Engineer: The target is a Cache domain-containing protein from Cryobacterium, possibly just one domain of it, and the binder is a 74-residue minibinder.

Target: MNALTRTSIADGIAAVGEHFNSVFLRLEHWRDATQDFLESRGGEVTRAELDALVEGLVLREFASEHGCVIGAGFVAAPGFLRDAEWHLAWWLGDRNTFGVGAAAPGVRRLDAVEDSAEENFRDYTTLEWWRVPVTTGARHITGPYVDYLCTDDYTLTLTVPVRHGRAVVGVVGADLYVEDVERALLPRLAALGTPVTLVNASGRVLLSTDVHLATGALLRLDGLAGALRGGEDTGPADTGPAVRLGDGHEVVWCPGTGLALVARPAQR

Starting binder: MNEELEYELKFIKKRIKFLEELLEEAKEKQKKNGGNDSELKAIIEFLEEFIKEYKKMRKEAEERLKEEKEKEKQ

Predicted starting complex, target first:
Amino acid sequence: MNALTRTSIADGIAAVGEHFNSVFLRLEHWRDATQDFLESRGGEVTRAELDALVEGLVLREFASEHGCVIGAGFVAAPGFLRDAEWHLAWWLGDRNTFGVGAAAPGVRRLDAVEDSAEENFRDYTTLEWWRVPVTTGARHITGPYVDYLCTDDYTLTLTVPVRHGRAVVGVVGADLYVEDVERALLPRLAALGTPVTLVNASGRVLLSTDVHLATGALLRLDGLAGALRGGEDTGPADTGPAVRLGDGHEVVWCPGTGLALVARPAQR
Amino acid sequence: MNEELEYELKFIKKRIKFLEELLEEAKEKQKKNGGNDSELKAIIEFLEEFIKEYKKMRKEAEERLKEEKEKEKQ
């Protein structure tokens, strides 16, 4: 085993962490600003007041040339707002194809069904991007998953819980297309000089330097599921020790992400 | 069967287009650097080989689709 292989895994971990932490830092800024606003109002806010705050926080994200955010906003806990039981203060960037099948001109507000009596209503509190951060109190990355209208646009959703007092009153979040993440990270992972695959806690591939491991595929290695146990849906984003599998693959969590880098073994 | 193969081929073609865009971006950066960035050289070499592998997969998928369509004529 040569020292370059071990250095390469550490560099890969750092590259993944740097990329996702840059997005989480913005979400955490939005969380802090929202919490400050709620404190100034004693936790008594309307949809319109929340929308105005959140719009002001997130719209600049869509002007960034280097950003990969295609959707962002705040999703309220049921019953939190005075004038709505359910509410999503969410905006879609001009590259977002949700609901239209092709990029819409300009940034637009998500028009979600918020009346629980309507047939198309969906309870967002059952979804991973809501449930995990609310349950754990920690940041979370959900995905990869496929856009409803475009099966080749894999998405990640990053969420951070928002509190008022001791209660979680909602989440701030951002959507990324996996292809944009791959544009940022694949060259950096390629430069490591060893085969690597980035997976979530379920073993689903986000990206890989192996042509045979496509986004969304399940990475099938003996012992991998055991090494990832406890990180799926229910754990803090940076849990789990580094693990060497029986075939020599190394599995190393990327701190703060809930994602793991799986490196092929060097020749022994 | 043909529908699954046609979807597979569409996916491979989309991957090749994406990777060619990445390769062009890396080459433009190397040109701006006067050709002296050894990391960019390694990235360019990786992408060229990665694209070559996808093009081999494309050719194999095209041959499989042609064979399946000939079976349907019978």

What is the site like?

Analyst: The binder's first helix meets a charged patch on the target, including Asp152, Asp153, Glu179, Glu182 and Arg183. Its second helix covers a greasier stretch, including Leu186, Pro187, Ala190, Ala191, Thr209 and Val211. All structures and binding outcomes here are computed, not measured.

Engineer: Would K14Q/F18N/F50Y tighten or loosen the grip on the target?

Analyst: Loosen it, the prediction says. Gln14 trades salt bridges to the target's Asp152 and Asp153 for a hydrogen bond to Glu179. Asn18 only grazes the patch Phe18 covers. Tyr50 adds a hydrogen bond to the backbone of the target's Ser208, apparently too little compensation.

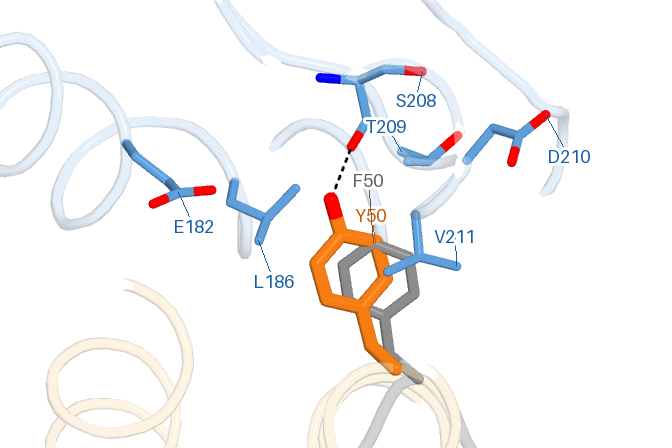
F50Y beside the target's Leu186, Ser208 and Val211, with the old side chain gray, the new one orange and target residues blue. Throughout, dashed lines are the polar contacts of just the one model drawn; some don't hold up in repeat predictions, and the text doesn't count them.

Engineer: What is the expected affinity change for F18L/F50W?

Analyst: A large decrease. Leu18 keeps the same partners as Phe18, while Trp50 holds the target's Leu186 and Val211 but loses Thr209 and Asp210. The larger ring may fit poorly, though neither substitution is tested alone.

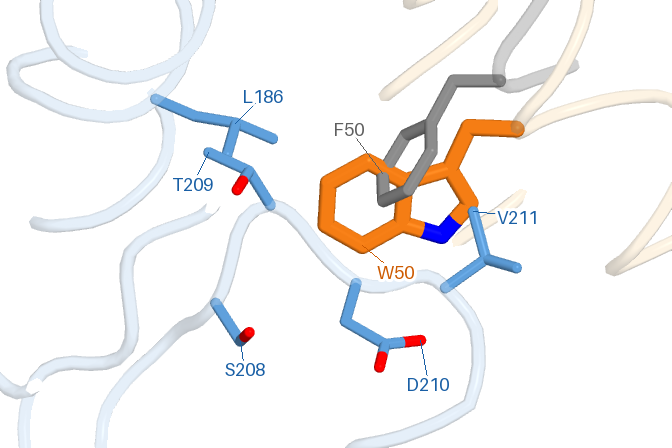
F50W beside the target's Leu186, Thr209, Asp210 and Val211.

Engineer: Is F18Y/F50N neutral as far as binding goes?

Analyst: No, it's predicted to be very detrimental, and no reliable complex emerges. In the incumbent, the best design so far, Phe50 rests against the target's Leu186 and Val211. Small, polar asparagine plausibly covers them badly, though Tyr18 may contribute.

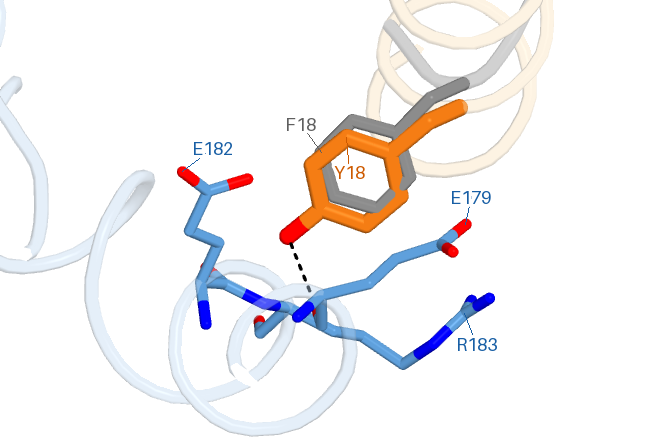
F18Y beside the target's Glu179, Glu182 and Arg183.

Engineer: How does R15K/M57A fare against the incumbent?

Analyst: Worse, as modelled. Lys15 preserves the salt bridge to the target's Glu182, but Ala57 cannot reach Val211 as methionine does. The binder's Glu39 and Ile43 also leave the target's Ala191. Lost packing seems to outweigh a new salt bridge from binder Lys10 to target Asp152.

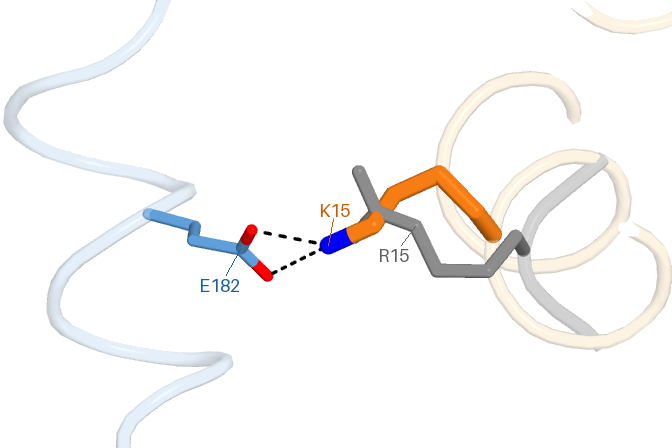
R15K beside the target's Glu182.

Engineer: Were the binder to carry Y54W/M57L, how would it fare?

Analyst: Likely worse than the incumbent. Both positions touch the target's Val211 before and after, so the contacts don't explain the predicted loss.

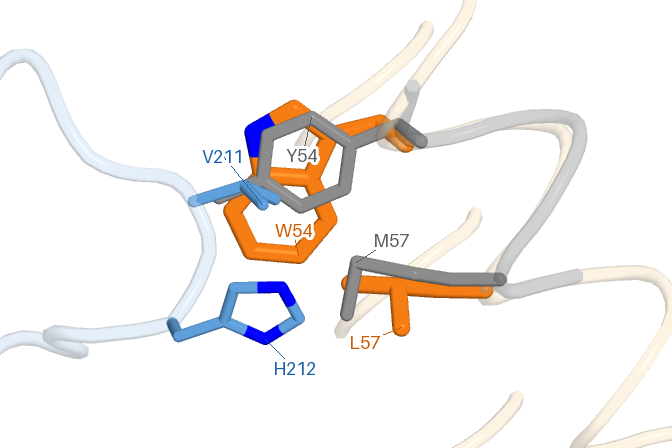
Y54W/M57L beside the target's Val211 and His212.

Engineer: Would E25F/F50W strengthen or weaken the hold?

Analyst: Weaken it greatly, by prediction, with no trustworthy placement. Phenylalanine cannot replace Glu25's salt bridge to the target's Arg183. Trp50 also features in a second poor candidate, which is suggestive without isolating it.

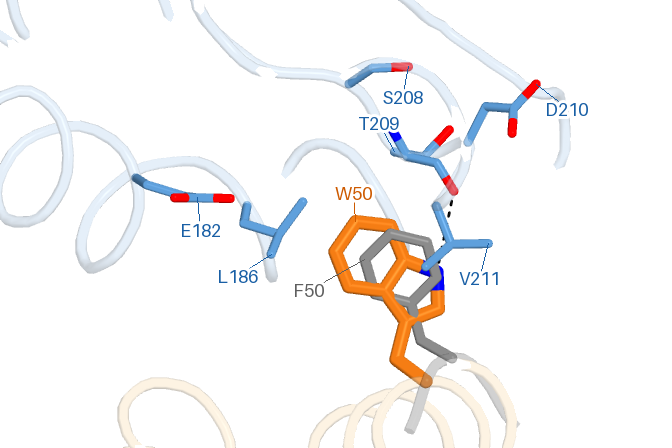
F50W beside the target's Glu182, Leu186, Thr209 and Val211.

Engineer: What affinity change is expected for K14Y/F46T/F50D?

Analyst: A steep decrease, and the binding mode is uncertain. The candidate removes Lys14's charge and both of the second helix's rings that lie on the target's Leu186. Aspartate at 50 would probably be costly to bury, especially near the target's Asp210.

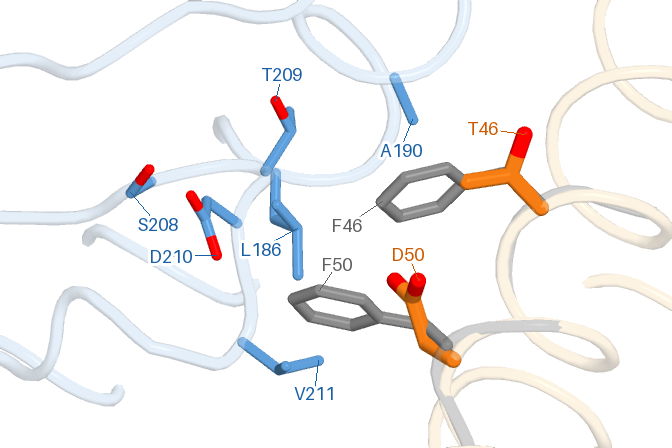
F46T/F50D laid onto the incumbent's pose, beside the target's Leu186, Ala190 and Asp210.

Engineer: Does R15E/E53W leave binding unchanged?

Analyst: No, it's computed to be very harmful, with no dependable pose. Arg15 pairs with the target's Glu182, so glutamate there would likely turn attraction into repulsion. Trp53 also adds bulk where Glu53 meets the target's Val211.

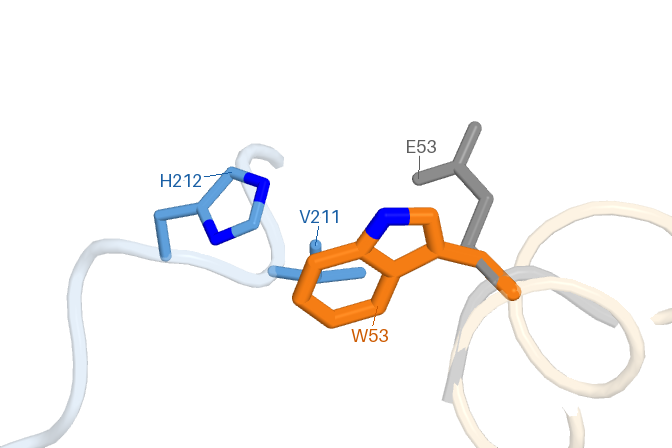
E53W laid onto the incumbent's pose, beside the target's Val211 and His212.

Engineer: How does K14I/Y54D compare?

Analyst: Far worse in the prediction, which cannot place it convincingly. Isoleucine cannot form Lys14's salt bridges, and aspartate puts a charge where Tyr54 covers the target's nonpolar Val211. Either could matter.

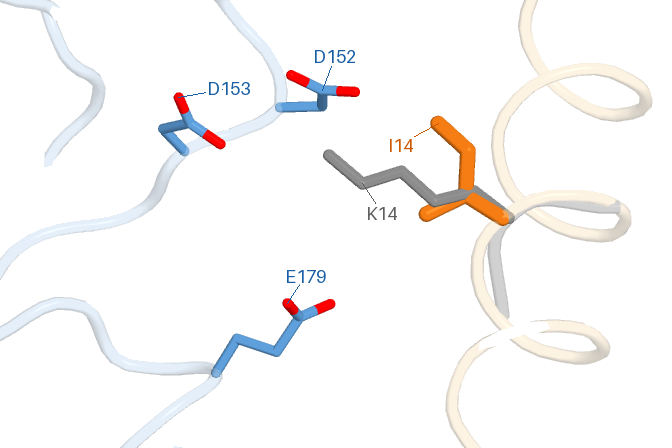
K14I laid onto the incumbent's pose, beside the target's Asp152, Asp153 and Glu179.

Engineer: How would a binder carrying L22Q/F50L do?

Analyst: Likely far worse, with no credible modelled complex. Glutamine brings polarity where Leu22 leans on the target's Arg183. Leucine keeps position 50 hydrophobic, but its branched shape may not suit the surface beneath.

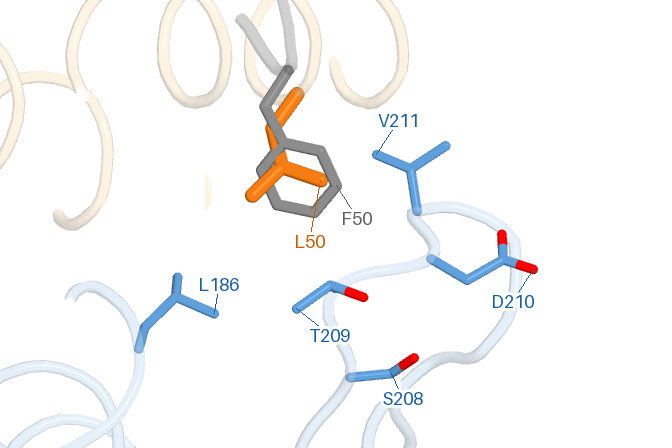
F50L beside the target's Leu186, Thr209 and Val211.

Engineer: Would A42T/I43A tighten or loosen the grip?

Analyst: Tighten it, according to the prediction. Thr42 reaches the target's Ala191, whereas Ala42 has no steady partner. Position 43 gives up Ala191 but keeps Pro187, and the binder's Leu22 gains the target's Leu186. Perhaps less bulk lets the helices settle closer. This candidate becomes the incumbent.

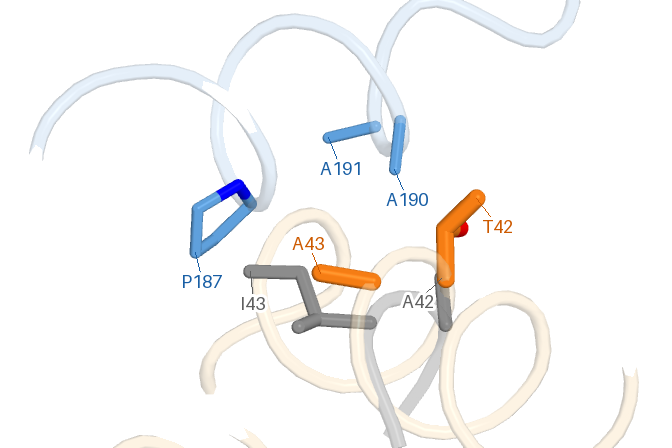
A42T/I43A beside the target's Pro187, Ala190 and Ala191.

Engineer: What is the expected affinity change for Y7F/F46V/F50M?

Analyst: An increase. Position 7 still just brushes the target's Asp152. Val46 keeps the target's Ala190 and Thr209, and Met50 keeps Thr209 and Val211, though both lose Leu186 and Met50 also loses Asp210. The binder's Ala43 shifts from Pro187 to Ala190 and Ala191. Slimmer side chains may seat the helix better, despite bringing its Glu39 near the target's like-charged Asp11. All three substitutions carry forward, with the credit shared.

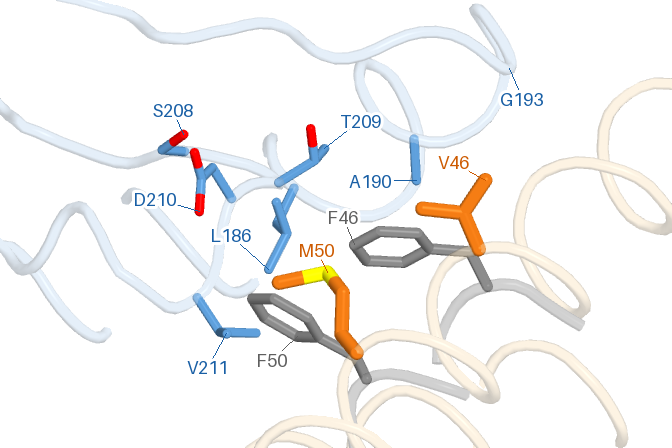
F46V/F50M beside the target's Leu186, Ala190, Thr209 and Val211.

Engineer: Is F7A/L22K a neutral change?

Analyst: No, it's predicted to be strongly detrimental, and the binder sits differently. Ala7 now meets the target's Tyr148, while Lys22 loses leucine's contacts with Arg183, Leu186 and Pro187. A positive charge probably suits neither that arginine nor its nonpolar neighbours.

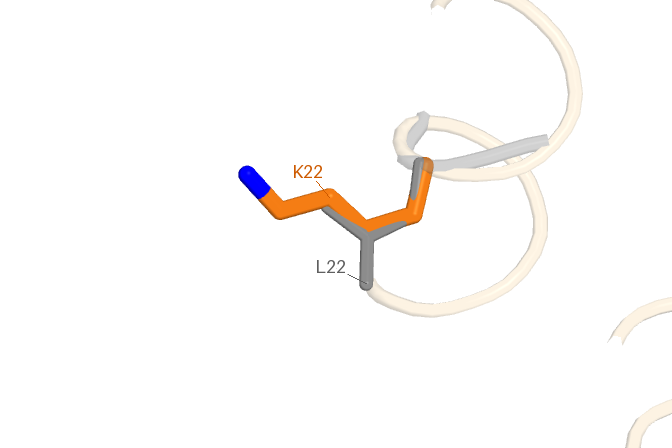
L22K with the old binder laid onto the new pose, and no target residue close enough to draw.

Engineer: How does L47P/M50R fare against the incumbent?

Analyst: Far worse, as computed, and without a reliable pose. Leu47 only skims the target's Leu186, but proline tends to break a helix. Arginine also puts a charge where Met50 covers the target's Thr209 and Val211.

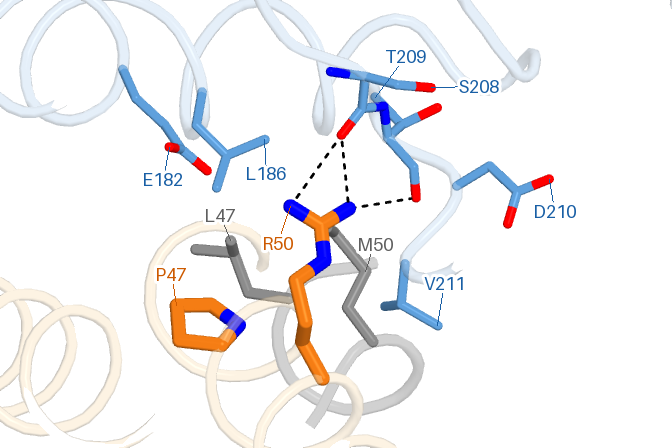
L47P/M50R beside the target's Leu186, Thr209 and Val211.

Engineer: Were the binder to carry F7Y/L47F, how would it fare?

Analyst: Likely on par with the incumbent, which stays. Tyr7 makes fuller contact with the target's Asp152, and Phe47 with Leu186, Pro187 and Ala190. But binder Leu22 loses Pro187, and Tyr54 loses a hydrogen bond to the backbone of the target's Val211. Gains and losses seem to cancel.

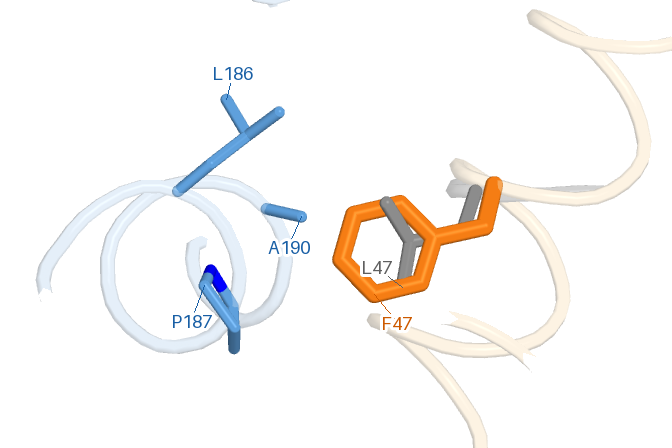
L47F beside the target's Leu186, Pro187 and Ala190.

Engineer: Which design is best overall?

Analyst: The one carrying Y7F/A42T/I43A/F46V/F50M. It is predicted to bind far better than the start, with a confidently modelled interface.

Final binder: MNEELEFELKFIKKRIKFLEELLEEAKEKQKKNGGNDSELKTAIEVLEEMIKEYKKMRKEAEERLKEEKEKEKQ

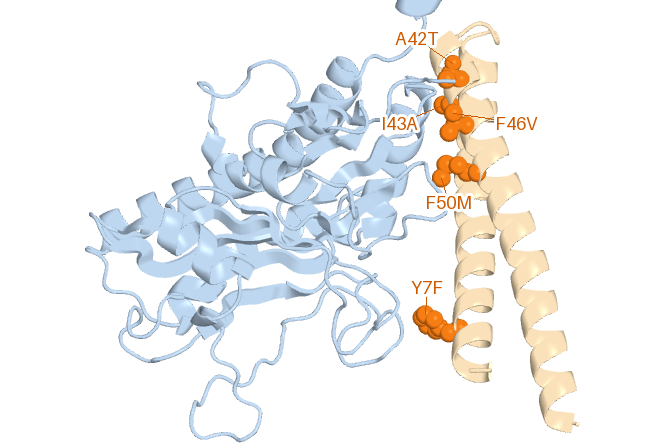
The final complex, with the target pale blue, the binder pale orange and side chains that differ from the start as orange spheres.

Engineer: So what does this target want from a binder?

Analyst: On the first helix, the predictions favor complementary charges: Arg15 against the target's Glu182, and Glu21 and Glu25 against Arg183. Hydrophobic residues accompany them, with Phe11 on the target's Ala214, Phe18 across Glu179, Glu182 and Arg183, and Leu22 on Arg183, Leu186 and Pro187.

On the second helix, they favor compact side chains, Thr42, Ala43 and Val46, over the target's Ala190 and Ala191. Flexible, nonpolar Met50 then joins Glu53, Tyr54 and Met57 around the target's Val211.

They disfavor charge reversal at binder position 15, polar residues at 22, tryptophan or strongly polar residues at 50, and proline within the helix. Because the substitutions always come in groups, each of these lessons is an inference.